# Mutating a minibinder against a Pseudanabaena nucleotidyltransferase domain

Our target is a polymerase beta nucleotidyltransferase domain-containing protein from Pseudanabaena.

Target sequence: MSEIINTPNRPLSELKQLVPNLVQEIPFLKLLILFGSRSTEQNHEDSDYDFALIYDREIYQDWKTKGGSWFGLYSIFENIFELPNEAVDLVDLNRCSEILAHVIACDGKLLYEKRSGEYDEFLKRSLMSHEQTKKMRQEQRQSLERKLQMLGV

Starting binder: MSKRTRRKYFARALVRAGKFDPYDPVEEYSEDYGASEDLSDDDIEEAKEMLAGFIREQLAILRNL

The two are predicted to dock like this:
Amino acid sequence: MSEIINTPNRPLSELKQLVPNLVQEIPFLKLLILFGSRSTEQNHEDSDYDFALIYDREIYQDWKTKGGSWFGLYSIFENIFELPNEAVDLVDLNRCSEILAHVIACDGKLLYEKRSGEYDEFLKRSLMSHEQTKKMRQEQRQSLERKLQMLGV
Amino acid sequence: MSKRTRRKYFARALVRAGKFDPYDPVEEYSEDYGASEDLSDDDIEEAKEMLAGFIREQLAILRNL
């Protein structure tokens, strides 16, 4: 019996229909965005589903005291969206790099906002001009090169 | 989720954040991401190798600006 399952293609509309079930499991969710190849329809059969989220930190921390964890979110997303193991990648928008936030703001597709205006506020703080992105990419590259040398691997 | 998969996702999250201590990458995110399990020195070394791999991947992306 084969267990090999290609990552199913879940169009944006199907993901949106399942969001109420997700929010029921993780009530701390404030913003959810699909980004990456699945949002631009440039995906391959092995492409991950890249989700970016903003959440209420106080409610999240309380949820963690009751046995929750960030890595537990991967399983919840997989179960709710009916995706196989390791098909989901999650980005914490409160802790991601400014360059990644900009890319998500440019190319992402909104799946959920808890209150009207959450998405617009994310866009306002995350979009950068071409000159800002050029400078930031150069700075990030230099920082990562230094950190790679410091790891000594 | 396996321990190895959790370390992979943790290391990727650190690189994507762009702010981490390369000498102690686990501690910076452990409180926020619920990685409350004790990690051995071997686990930390594996996390460093995975983190370096993800950094090299990010550097390749950034060089193709």

Every structure and every effect on binding here is predicted by computer, not measured.

## G18K + E31G

If we make G18K + E31G, binding is probably compromised. In the starting design, the backbone of binder G18 hydrogen-bonds to target K147, while binder E31 has no steady partner. The variant finds no reliable pose, so we cannot read its contacts. Replacing a loop glycine and putting another into a helix could each disturb the binder's shape.

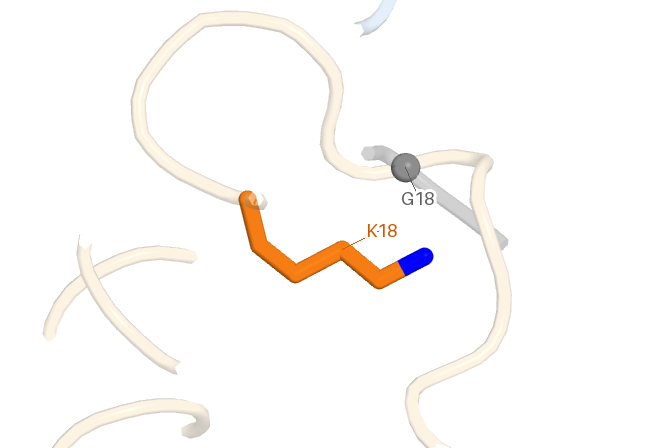
G18K, laid onto the earlier pose, has the old side chain in gray and the new in orange, with no target residue (otherwise blue) close enough to draw. Here and below, any dashes link polar atoms that lie close in one sampled model; the text goes by what most predictions agree on, which may be fewer bonds.

## Y9M + R12E + L62Q

Introduce Y9M + R12E + L62Q and you get a predicted decline in binding. Binder Y9 rests against target F71 and Y74, binder R12 forms a salt bridge with target D89, and binder L62 lies along target R137, Q140 and R141. We remove an aromatic ring, reverse a charge and make a greasy position polar. Any of these could explain why the pose becomes uncertain.

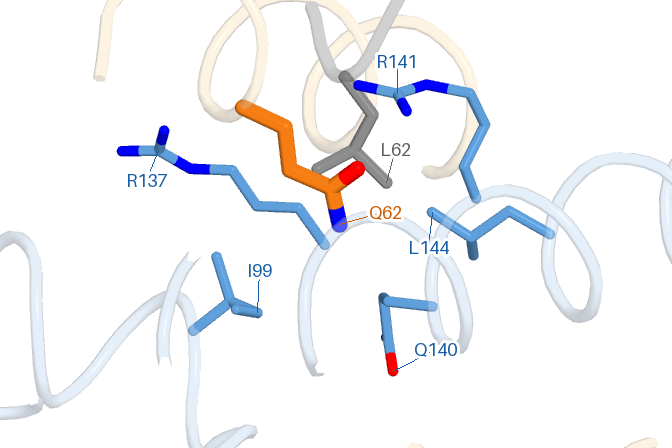
L62Q is shown with target I99, R137, Q140, R141 and L144.

## T5R + L59D

The T5R + L59D form is expected to grip the target less tightly. Binder T5 hydrogen-bonds to target E86, and binder L59, in the third helix, nestles against target R141, L144 and E145. Arginine may be too long to replace threonine, and aspartate is short and a poor helix former. With no trustworthy pose, both remain guesses.

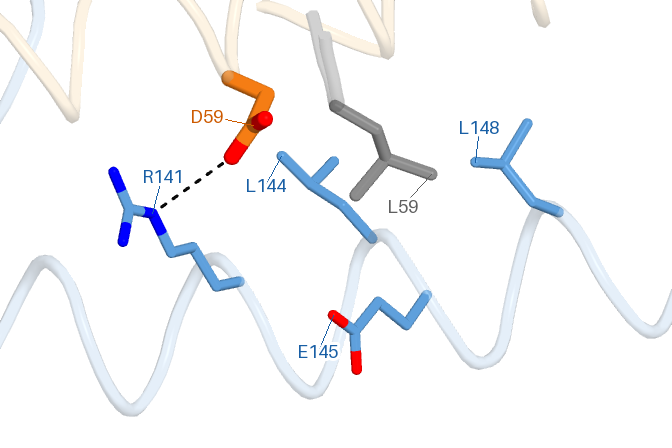
L59D is shown with target R141, L144, E145 and L148.

## K8I + A17P + L65M

Applied to this binder, K8I + A17P + L65M is predicted to be detrimental, again without a clear pose. Isoleucine cannot keep the salt bridge from binder K8 to target E86. Proline may strain the binder's loop where A17 grazes target R95, C96 and S97. Methionine gives the binder's last residue, which leans on target R137, a floppier side chain.

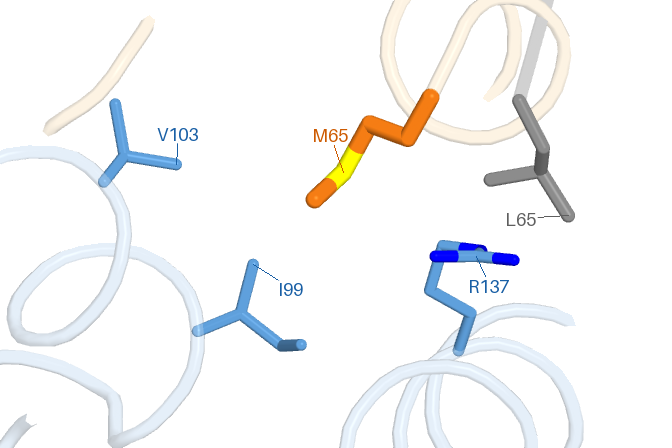
L65M is shown with target I99, V103 and R137.

## R6S + L62H

If we make R6S + L62H, binding probably suffers, and the binder's placement is unresolved. Serine offers little of the surface that binder R6 lays against target F71. Histidine is more polar than binder L62, and may fit less well along the hydrocarbon stems of target R137 and R141. The starting binder remains our working design.

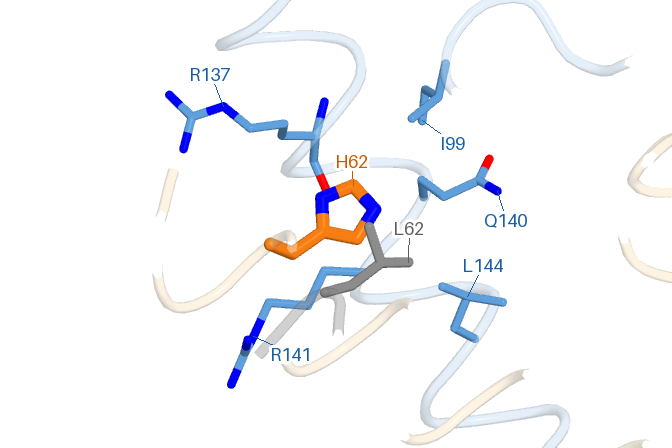
L62H is shown with target I99, R137, Q140, R141 and L144.

## R7L + L65I

Introduce R7L + L65I and you get a large predicted improvement. Binder position 7, in the first helix, has no steady target contact before or after. Binder I65 still leans on target R137 and adds a backbone hydrogen bond to it. Elsewhere, binder Q58 reaches target L144, while binder F10 leaves target F71. These modest shifts hardly explain so large a gain, and we cannot divide the credit. This variant becomes the working design.

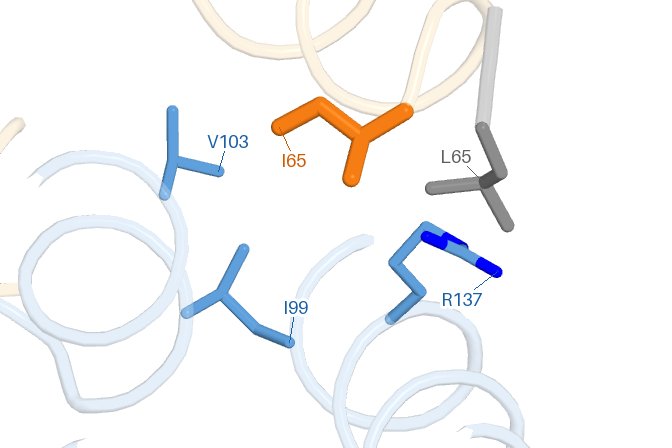
L65I is shown with target I99, V103 and R137, the old binder laid onto the new pose.

## I55F + L59A

The I55F + L59A form is expected to grip far less tightly. Binder I55 sits against target L144 and L148, and binder L59 shares L144 one turn further along. Phenylalanine may crowd this patch while alanine leaves a gap, though no dependable pose emerges to check that.

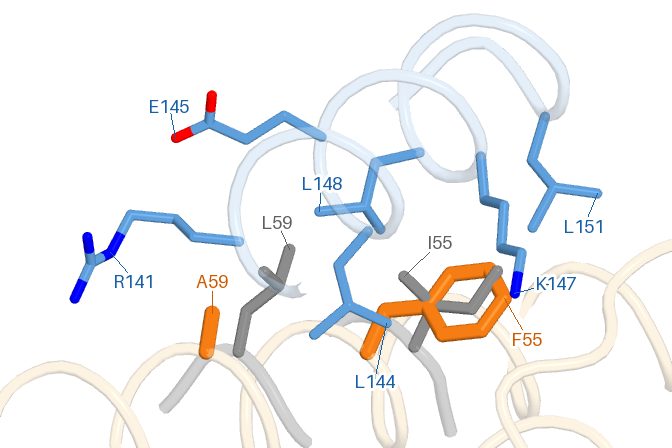
I55F + L59A is shown with target R141, L144, E145, K147, L148 and L151.

## Y9E + I55E

Y9E + I55E is predicted to be strongly detrimental, and it too leaves the pose undetermined. Binder Y9 faces the rings of target F71 and Y74, and binder I55 faces target leucines. Burying a carboxylate is costly, so we can infer that one or both patches need a less polar partner.

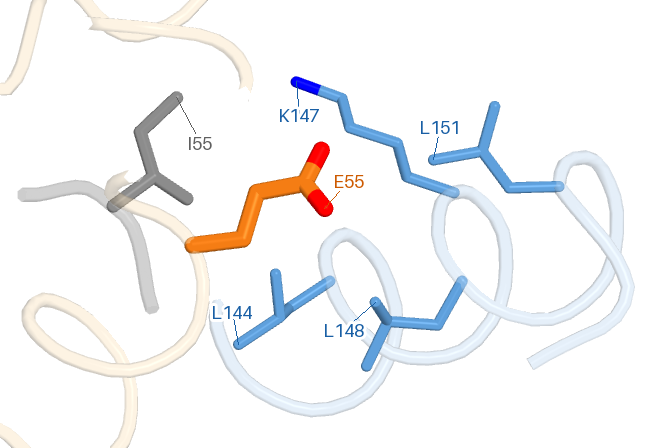
I55E is shown with target L144, K147, L148 and L151.

## R6E + I61F

If we make R6E + I61F, binding probably improves. Binder position 6 touches target F71 with either charge. Binder I61 has no steady contact, but the larger F61 reaches target V103, a plausible hydrophobic gain that this pair does not isolate. Binder F10 also returns to target F71, while binder P22 slips off target K147. We carry both mutations forward.

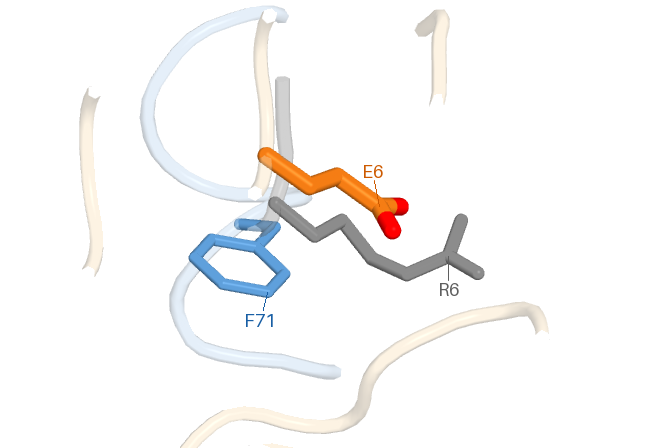
R6E is shown with target F71.

## A35F

Introduce A35F and you get a predicted improvement in binding. Here we have a single mutation, so we can give it the credit. Binder A35, in a loop, only brushes target F71, whereas phenylalanine packs against it, presumably covering more of that aromatic surface. Binder P22 also regains target K147. A35F joins the working design.

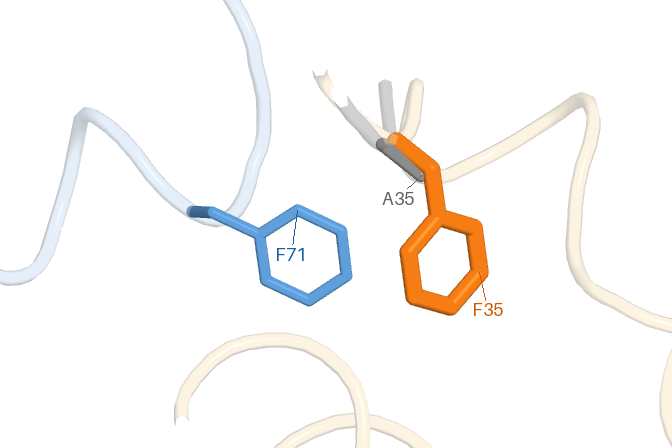
A35F is shown with target F71.

## K8R + Y33H

The K8R + Y33H form is expected to grip less tightly. Binder R8 keeps the salt bridge to target E86. Binder Y33 lies against target W70 and F71, with a backbone hydrogen bond to W70. Histidine still touches W70 and hydrogen-bonds to target D92, but gives up F71 and the backbone bond. Binder R12 and R16 even gain salt bridges, to target D48 and D50, yet these apparently do not make up the loss.

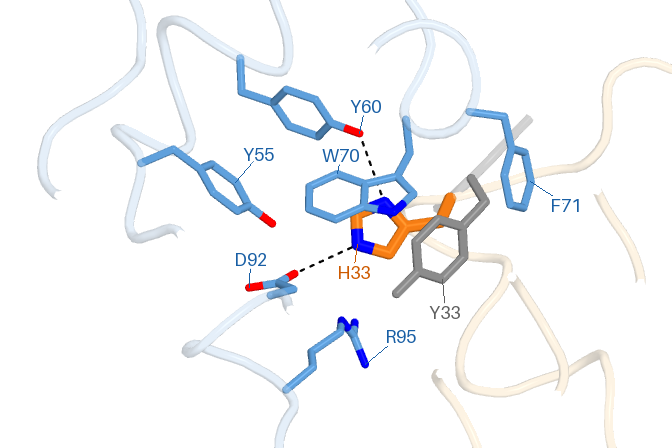
Y33H is shown with target Y55, Y60, W70, F71, D92 and R95.

## A52V + L62I

A52V + L62I is predicted to be roughly neutral for binding. In the binder's third helix, V52 fills out against target L148, L151 and V153, which alanine only skims. Binder I62 keeps target R137, Q140 and R141 but lets go of I99. Elsewhere, binder F61 and I65 gain hydrophobic contacts, while binder E49 and L51 lose target V153 and L151, and binder T5 loses its hydrogen bond. The exchanges seem to cancel, and we keep the working design.

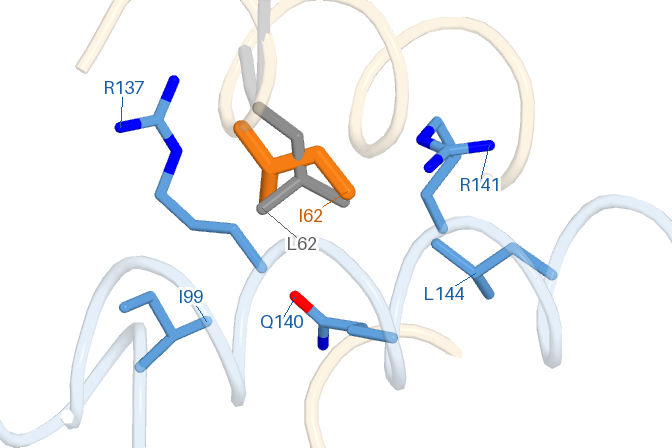
L62I is shown with target I99, R137, Q140, R141 and L144.

## R16K + L62T

If we make R16K + L62T, binding is probably weakened. At the end of the binder's first helix, lysine keeps arginine's salt bridge to target D89 and adds one to D50, but loses V91. Binder T62 only grazes target R141, giving up leucine's hold on I99, Q140 and R137. Binder F61 also leaves target V103. Thinner packing is a likely cause, though both mutations could contribute.

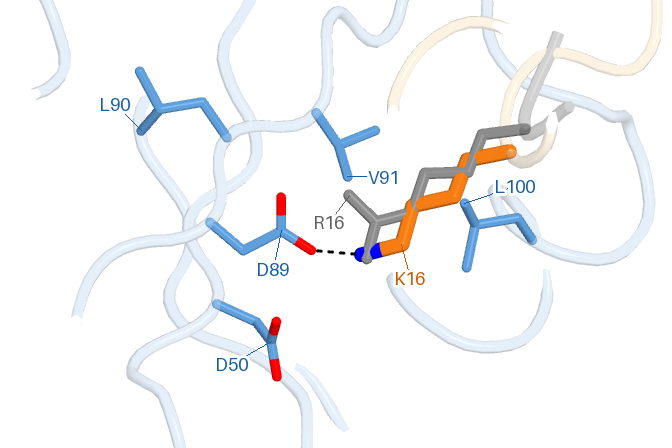
R16K is shown with target D50, D89, L90, V91 and L100.

## E6K + I65V

Introduce E6K + I65V and you get a predicted decline. Binder K6 still touches target F71. The smaller binder V65 stays on target R137, with a backbone hydrogen bond, but trades I99 for V103. Meanwhile, binder Y33 loses target F71. These contacts do not single out a cause.

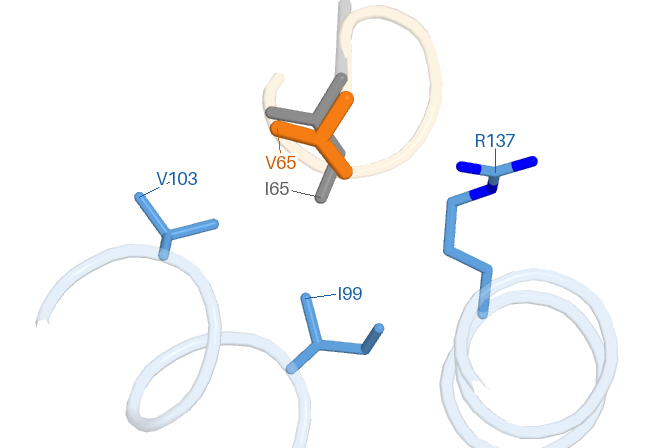
I65V is shown with target I99, V103 and R137.

## R16I + Y33V

The R16I + Y33V form is expected to hold the target less firmly. Binder I16 keeps target V91 and the backbone bond to S97, and swaps L100 for C96, but cannot form a salt bridge with D89. Binder V33 still touches target W70 and F71, without tyrosine's backbone bond to W70. Each side chain seems to do only part of its predecessor's job.

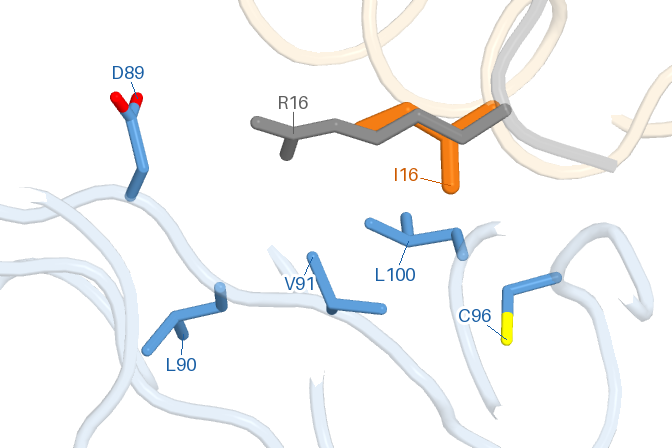
R16I is shown with target D89, L90, V91, C96 and L100.

## A17D + Y23D + L59E

A17D + Y23D + L59E is predicted to be beneficial. In the binder's loop, D17 turns a glancing contact into a salt bridge with target R95, and D23 trades packing on target M150 for a salt bridge with R146. Binder G18 and Y33 gain backbone bonds to target R95 and F71, although some packing is lost elsewhere.

Binder E59 retains target L144, perhaps through a longer stem than aspartate or alanine offers, but sits near the like charge of target E145. The new salt bridges may be outweighing a cost there. We keep all three mutations.

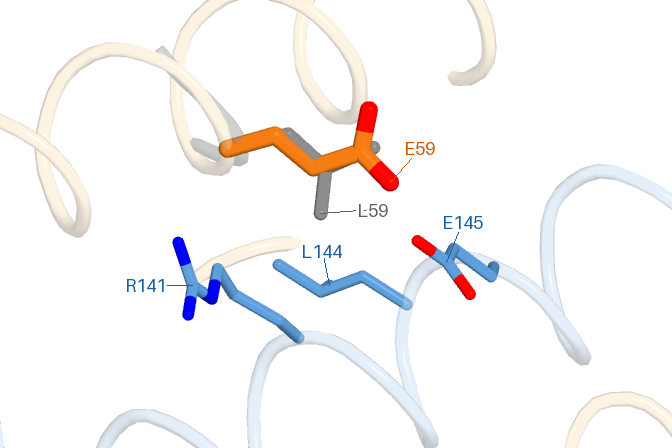
L59E is shown with target R141, L144 and E145.

## What this target wants

Our best design carries R6E + R7L + A17D + Y23D + A35F + L59E + F61-forming I61F + L65I. It has a confidently modelled interface and is predicted to bind far better than the start.

Final binder: MSKRTELKYFARALVRDGKFDPDDPVEEYSEDYGFSEDLSDDDIEEAKEMLAGFIREQEAFLRNI

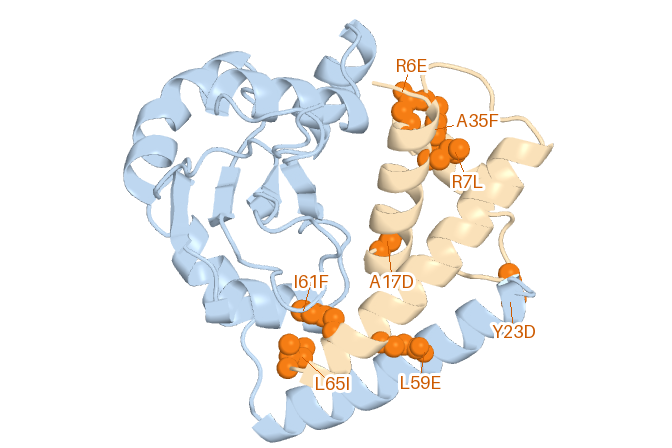
The whole final complex shows the target in pale blue, the binder in pale orange and the side chains that differ from the start as orange spheres.

The predictions favor aromatic side chains at binder positions 9, 33 and 35, covering target W70, F71 and Y74. Only the gain from F35 is isolated, so the other preferences are inferred from grouped mutations.

Along the binder's third helix and tip, they favor isoleucine at 55 against target L144 and L148, phenylalanine at 61 against V103, and leucine or isoleucine at 62 and isoleucine at 65 near I99 and R137.

They also favor matched charges: a basic residue at binder 8 for target E86, arginines at binder 12 and 16 for target D89, and aspartates at binder 17 and 23 for target R95 and R146.

The predictions argue against acids at binder 9 or 55, extra bulk at 55, short side chains at 59, polar ones at 62, and replacing the tyrosine at 33 with something smaller. An added salt bridge may not pay if packing is lost along the way.